The target is a WYL domain-containing protein from Bacillota.

Target sequence: MRKSGRCSLKPKLEFADVLATLQTNIKIRIHKSIVDRVLDYCSYENFIPDDKEHYIVSFPFIENDYYYDIVLSFGDKCVCLEPLHVREKMKQRIYDIASLYKK

Starting nanobody binder, numbered sequentially along the chain: QVQLVESGGGLVQAGGSLRLSCAASGYTSYILISGWYRQAPGKERELVAGIVTVNGKTYYADSVKGRFTISRDNAKNTVYLQMNSLKPEDTAVYYCAALVLGRTLYIYWGQGTQVTVSS

Predicted starting complex, target first:
């Protein structure tokens, strides 16, 4: 039952609360040439050098088509390492795109 | 970009049931959360039930838990609210809402459907 009858001191259920439960980070490996593009989405503290030309990045992510499209837009300069299910979904999207070009 | 059309509202006696439907059209691919808000006269609008597109997880306001069930038919882009054991305090305008996460975060609203529960 609602606790109405006076000004509520407890948060109501809102879309914002549900949205907060969906936010996560994924691990991507990027080539240094796209650092400035990736910085549009996170800060440099999310970056760890991997070799002379690459970084491992903890990248903000929500599992919807928009965020998959962002990561896909990085092209061959980015690979998703973790979590496995996101990596697999990226592989499937790339495979489907490549299939359109087989002819 | 997203249009939402509600149906299924009406007048029902206390203890009765209604099923609301919300058909989504337009650019629906970025809908992250769908749900139902309600607003009674003189009260703030409140989220009654929500469902997450990617995993189907559901959320309910305490006042409706056990009585209302939200579900989604992905093929039809339609969200349902099954309302059972209705009480006079459930009387409100019920709005379908969709949270779209793209370049911007935006909530789309239906026009609302009246639900009236007589005692």
């Amino acid at each position: 039952m609602r606790k109405s009858g006076r000004c509520s001191l407890k948060p109501k259920l809102e879309f914002a609360d549900v949205l907060a439960t969906l936010q996560t980070n994924i691990k991507i490996r990027i080539h240094k040439s796209i650092v400035d593009r990736v910085l549009d989405y996170c800060s440099y503290e999310n970056f760890i050098p991997d070799d002379k030309e690459h970084y491992i990045v903890s990248f903000p992510f929500i599992e919807n088509d928009y965020y998959y499209d962002i990561v896909l837009s990085f092209g061959d300069k980015c690979v998703c390492l973790e979590p496995l299910h996101v990596r697999e979904k990226m592989k499937q999207r790339i495979y489907d795109i490549a299939s359109l070009y087989k002819k | 970009q997203v249009q939402l059309v509600e149906s299924g509202g009406g007048l029902v006696q206390a203890g009765g049931s209604l099923r609301l439907s919300c058909a989504a059209s337009g650019y629906t691919s970025y809908i992250l959360i769908s749900g139902w808000y309600r607003q009674a006269p003189g009260k703030e609008r409140e989220l009654v039930a929500g469902i997450v597109t990617v995993n189907g997880k559901t959320y309910y306001a305490d006042s409706v838990k056990g009585r209302f069930t939200i579900s989604r038919d992905n093929a039809k882009n339609t969200v349902y609210l099954q309302m059972n054991s209705l009480k006079p305090e459930d009387t409100a305008v019920y709005y379908c809402a969709a949270l779209v996460l793209g370049r911007t975060l935006y909530i789309y609203w239906g026009q609302g459907t009246q639900v009236t529960v007589s005692s």

All structures and binding effects described here were computed, not measured.

## Mutant 1: Y59H

Against the target, the Y59H variant was predicted to perform far worse than the starting design. In CDR2, tyrosine had packed against the target's L13 and V18, whereas histidine reached only V18. The binder shifted, and its framework lost a hydrogen bond to target E14. A smaller, more polar ring probably covered this hydrophobic patch less well.

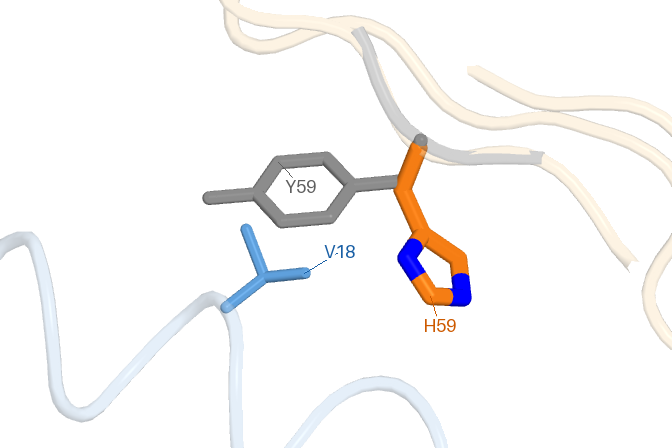
Y59H by target V18, with the old binder laid onto the new pose (old side chain gray, new orange, target blue). In every panel, a dashed line is a polar contact in that particular model; a bond that most other predictions lack is treated as absent in the text.

## Mutant 2: Y30I+V52Y+A97V+R103Y

Given Y30I+V52Y+A97V+R103Y, the model expected greatly diminished binding. It could not place the binder reliably. Isoleucine could not supply Y30's hydrogen bond to target D69, and larger residues at 52 and 97 may have crowded target L22 and F15, but these effects were not separable.

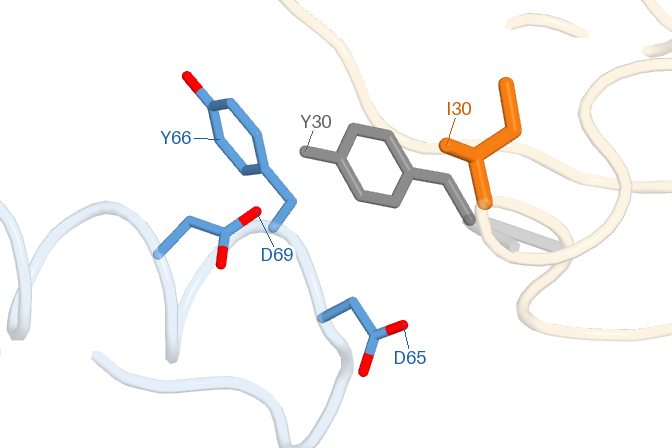
Y30I laid onto the earlier pose, near target D65, Y66 and D69.

## Mutant 3: L32N+S34T+T53I+R103P

The L32N+S34T+T53I+R103P variant lost predicted affinity. In CDR1, L32 had packed against target L22 and I62, which polar asparagine only grazed. That was a plausible cause, though unproven, since positions 34 and 53 remained peripheral and P103 gained contact with target Y66.

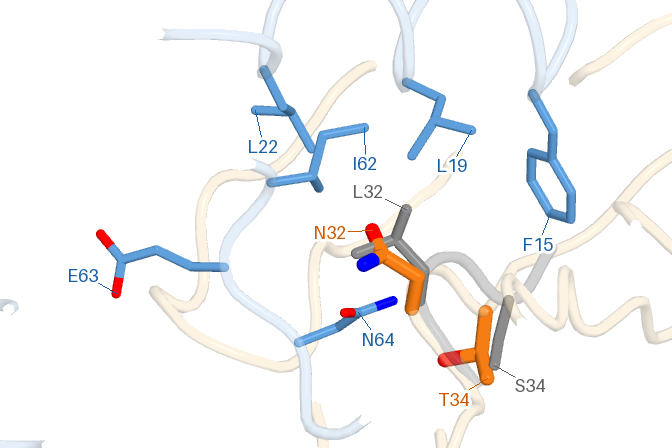
L32N+S34T with target F15, L19, L22, I62, E63 and N64.

## Mutant 4: L99I

The L99I variant was predicted to perform worse than the starting design. Leucine in CDR3 had spanned target F15 and L19, but isoleucine kept only F15. The pose shifted, trading several hydrophobic contacts for others. The two residues are isomers, so side-chain shape seemed to matter here.

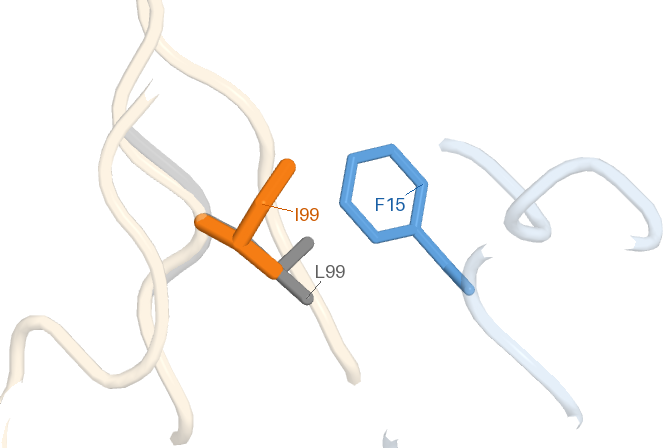
L99I by target F15, with the old binder laid onto the new pose.

## Mutant 5: R103Q

Given R103Q, the model expected essentially unaltered binding. Both side chains merely brushed target Y66, suggesting that the charge at this CDR3 position contributed little.

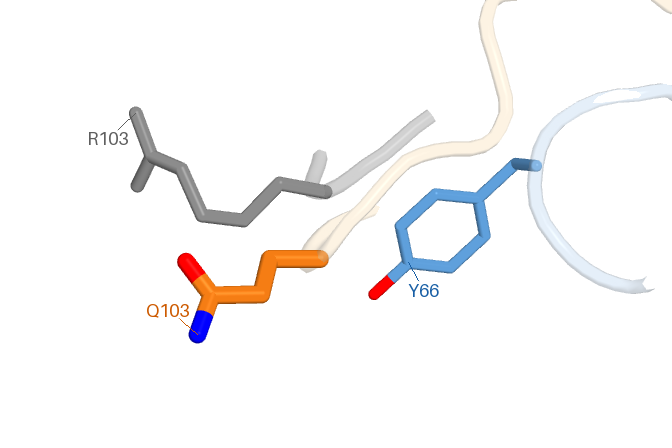
R103Q beside target Y66.

## Mutant 6: S29L+I33Q

The S29L+I33Q variant lost much of its predicted affinity. No dependable pose emerged. Binder S29 had only skimmed target D65, whereas I33 had nestled among target F15, V18, L19 and L22. Burying a polar amide in that hydrophobic cluster was the likelier cause.

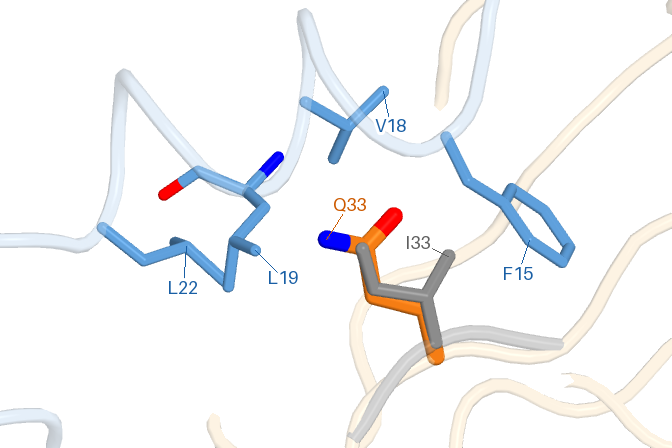
I33Q laid onto the earlier pose, among target F15, V18, L19 and L22.

## Mutant 7: K57R+T58P

The K57R+T58P variant was predicted to perform on par with the starting design. Neither CDR2 position touched the target consistently, before or after substitution.

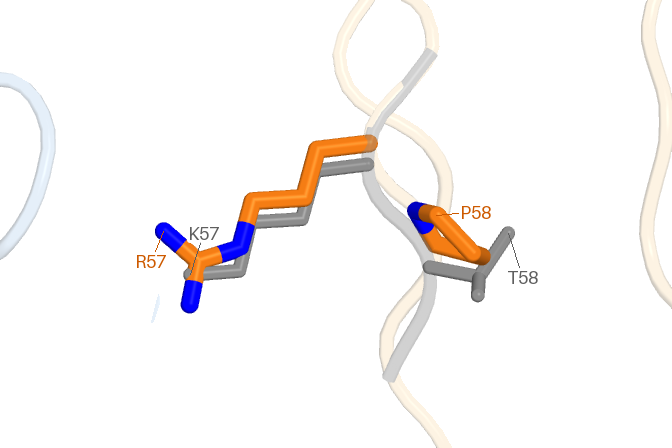
K57R+T58P, with no target residue close enough to draw.

## Mutant 8: V52M

Given V52M, the model expected sharply diminished binding. Methionine kept valine's contact with target L22 and also reached V18, but binder L99 lost contact with target L19. The longer side chain may have overfilled the space and disturbed nearby packing.

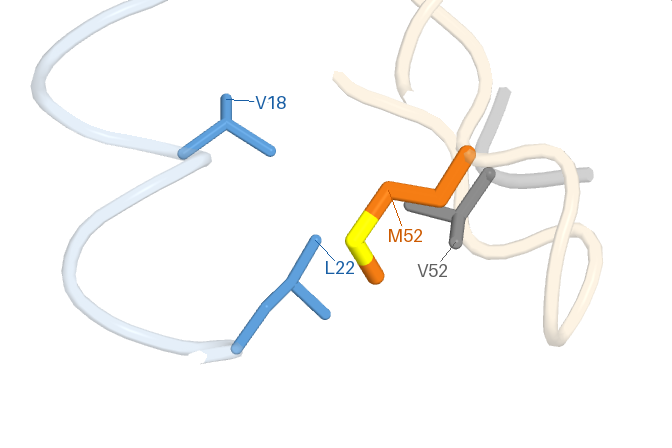
V52M against target V18 and L22.

## Mutant 9: I107T

The I107T variant gained predicted affinity and became the best design so far. Like isoleucine, the smaller threonine in CDR3 packed against target F15, and framework Y37 gained a hydrogen bond to that residue's backbone. Reduced bulk may have let F15 settle more comfortably. The bond alone was a doubtful explanation, having also appeared in mutant 3.

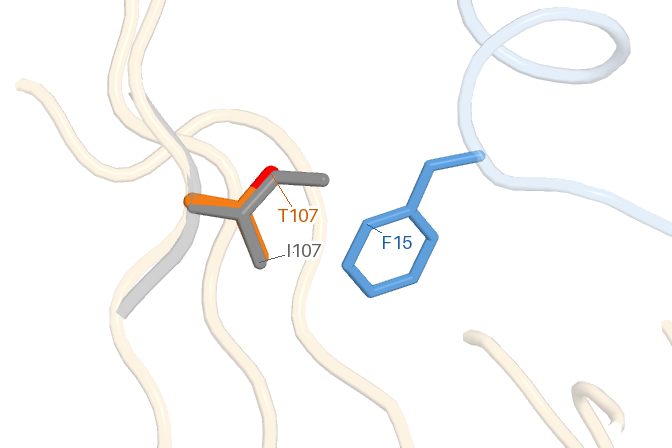
I107T against target F15.

## Mutant 10: S34T

On the I107T background, the S34T variant was predicted to perform on par with the best design so far. Threonine, like serine, only grazed target F15. Some contacts elsewhere lapsed, including binder Y37's new hydrogen bond, without evident cost.

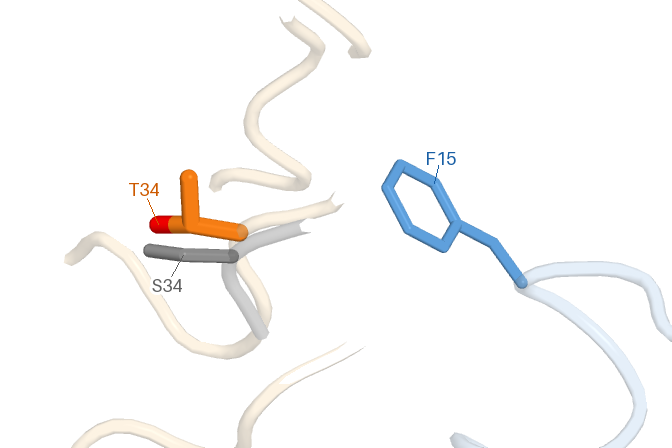
S34T near target F15.

## Mutant 11: I31T+R103P

Given I31T+R103P, the model expected roughly unaltered binding. Position 31 stayed clear of the target, and proline took over the packing that arginine made against target Y66 in this background. Binder L105 lost contact with target L19, apparently harmlessly.

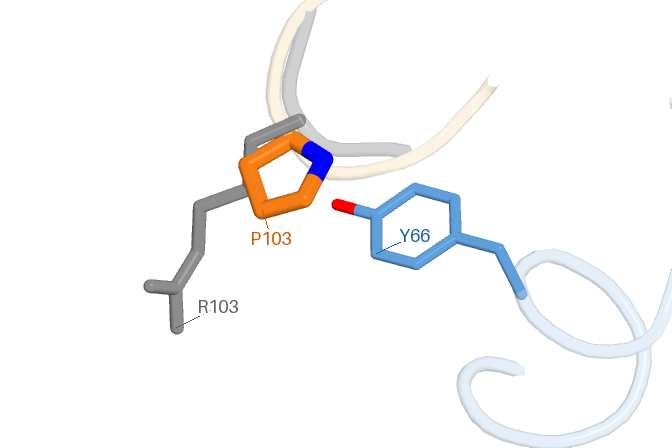
R103P against target Y66.

## Mutant 12: S34I+G35Y+A97S+G102W

The S34I+G35Y+A97S+G102W variant suffered a large loss of predicted affinity. Its placement on the target was uncertain. Binder G35 and A97 had lain beside target F15, and G102 beside target Y66. Large rings replacing the glycines may have lacked room, though no substitution could be singled out.

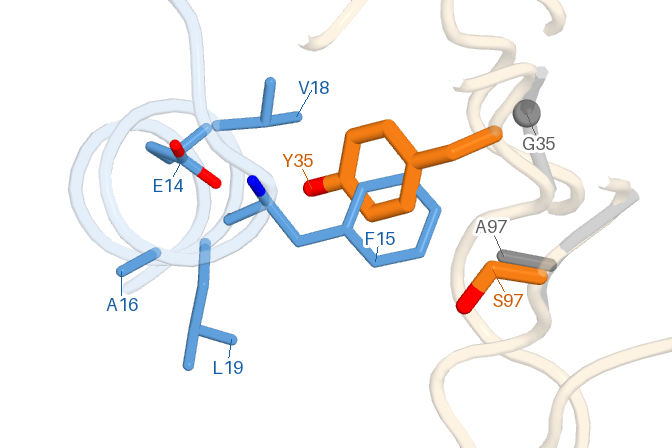
G35Y+A97S laid onto the earlier pose, near target E14, F15, A16, V18 and L19.

## Mutant 13: S29K+V52I+L101H+G102M

The S29K+V52I+L101H+G102M variant was predicted to perform far worse than the best design so far. In CDR3, L101 had packed against target I62, N64 and Y67, with a backbone hydrogen bond to N64. Histidine retained only Y67. Binder K29 gained contact with target D65, and I52 reached target V18 as methionine had. Lost packing at 101 and crowding at 52 were both plausible causes.

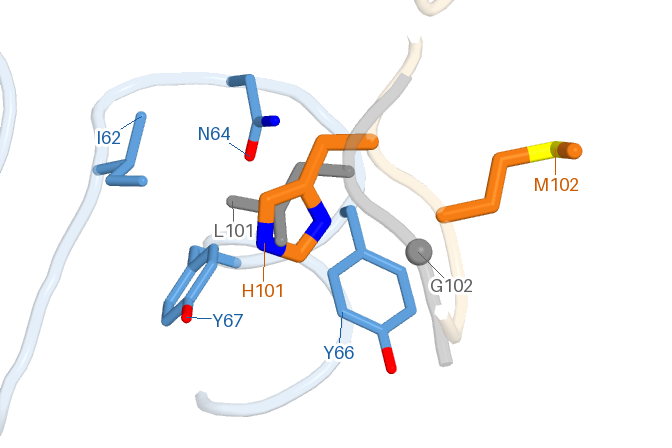
L101H+G102M with target I62, N64, Y66 and Y67.

## Mutant 14: S34Y

Given S34Y, the model expected largely unaltered binding. Even tyrosine made only glancing contact with target F15, suggesting that this side chain pointed away from the interface. Binder Y37 lost its hydrogen bonds to the target with no clear penalty.

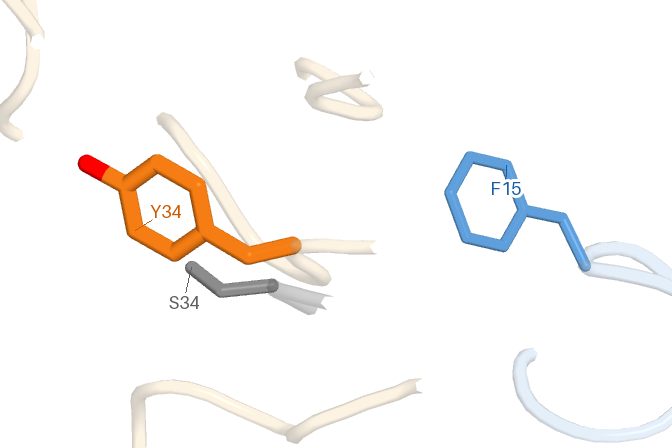
S34Y near target F15.

## Mutant 15: L101W+G102E

The L101W+G102E variant lost a great deal of predicted affinity. Tryptophan packed against target I62, Y66 and Y67 but gave up leucine's hold on N64, while E102 made a backbone hydrogen bond to target Y66. The bulky ring may have fitted poorly, or glutamate may have been unwelcome near the target's acidic D65 and D69.

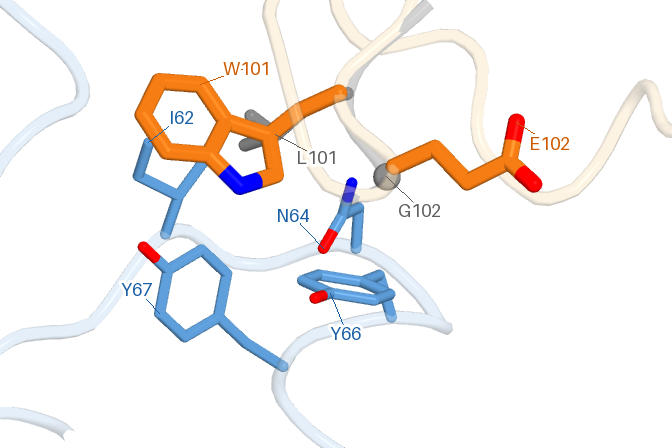
L101W+G102E with target I62, N64, Y66 and Y67.

## Mutant 16: S34R+Y59W+L101Y+G102L

The S34R+Y59W+L101Y+G102L variant was predicted to perform far worse than the best design so far. The model settled on no reliable arrangement. Tryptophan lacked the hydroxyl that could link binder Y59 to target T21, and the L101 and G102 pair had again been enlarged. Either change could have contributed.

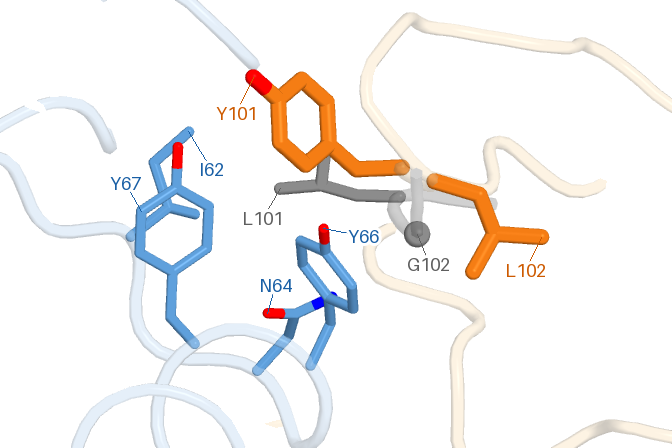
L101Y+G102L laid onto the earlier pose, near target I62, N64, Y66 and Y67.

## Mutant 17: S29R+I33L+S34T+R103P

Given S29R+I33L+S34T+R103P, the model expected improved binding, and this became the best design so far. Where serine had only skimmed target D65, R29 formed salt bridges with D65 and D69, despite lying near the target's positive R93. L33 kept target F15, V18 and L22 but lost L19, while contacts at 34 and 103 were unchanged. Charge pairing may have helped, but it was not tested alone.

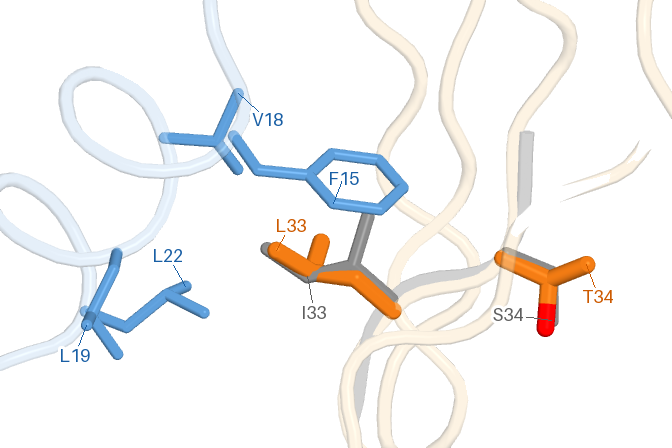
I33L+S34T with target F15, V18, L19 and L22.

## Mutant 18: R29S+L33I+V54N+L105T

The R29S+L33I+V54N+L105T variant kept about the same predicted affinity and was not carried forward. The salt bridges vanished and T105 let go of target L19. In exchange, I33 regained L19, and N54 replaced valine's packing on target E63 with a hydrogen bond to its backbone. Gains may have offset losses, or the salt bridges may have mattered less than they appeared to.

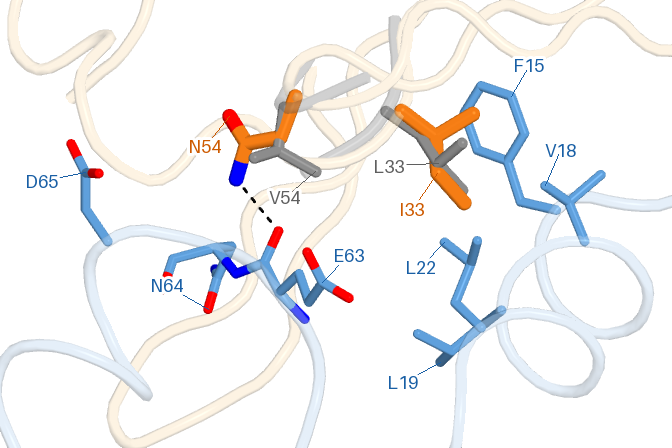
L33I+V54N with target F15, V18, L19, L22, E63, N64 and D65.

## Mutant 19: I31T+V54T

The I31T+V54T variant was predicted to perform better than the best design so far, and replaced it. The backbones of binder T31 and Y30 gained hydrogen bonds to target N64, while binder L101 lost its own. T54 only brushed target E63, and framework L47 formed a backbone-to-backbone bond with target L13. A subtle reseating of the binder may explain the gain. I31T had made no such bond in mutant 11, so neither substitution could take sole credit.

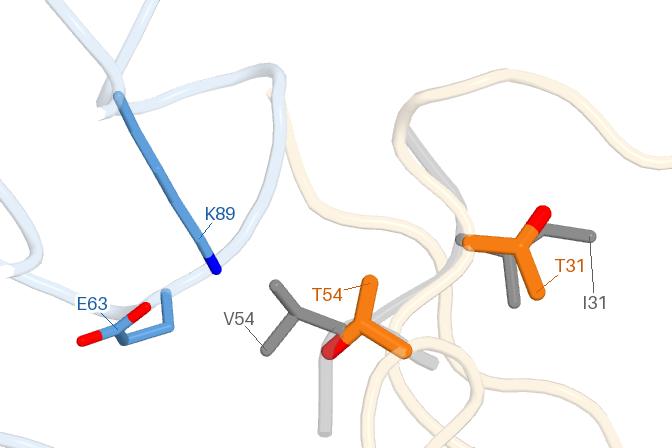
I31T+V54T with target E63 and K89.

## The final design

Mutant 19 was the best overall, with a confidently modelled interface and far better predicted binding than the start. It carried S29R+I31T+I33L+S34T+V54T+R103P+I107T.

Final sequence: QVQLVESGGGLVQAGGSLRLSCAASGYTRYTLLTGWYRQAPGKERELVAGIVTTNGKTYYADSVKGRFTISRDNAKNTVYLQMNSLKPEDTAVYYCAALVLGPTLYTYWGQGTQVTVSS

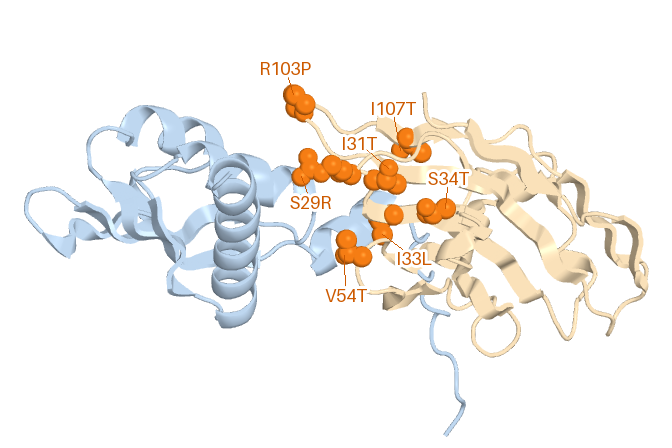
The final complex, with the target pale blue, the binder pale orange and side chains differing from the start as orange spheres.

## What the target wants

The predictions favored closely fitted, mostly nonpolar side chains over the target's F15, V18, L19 and L22. On the binder, this meant leucine at 32 and 99, leucine or isoleucine at 33, valine at 52, tyrosine at 59 and threonine at 107, with Y37, L47 and A97 also surrounding target F15.

Along the target's I62 to D69 stretch, the favored designs kept binder L101 and G102 and offered hydrogen bonds from Y30 and the CDR1 backbone. Arginine at 29 complemented the acidic residues there but appeared replaceable. Binder positions 34, 57, 58 and 103 tolerated change.

Single substitutions argued against histidine at 59, methionine at 52 and isoleucine at 99. Combined ones suggested, less firmly, avoiding polar residues at 32 and 33 and added bulk at 35, 101 and 102. Throughout, fit seemed to matter more than additional contact.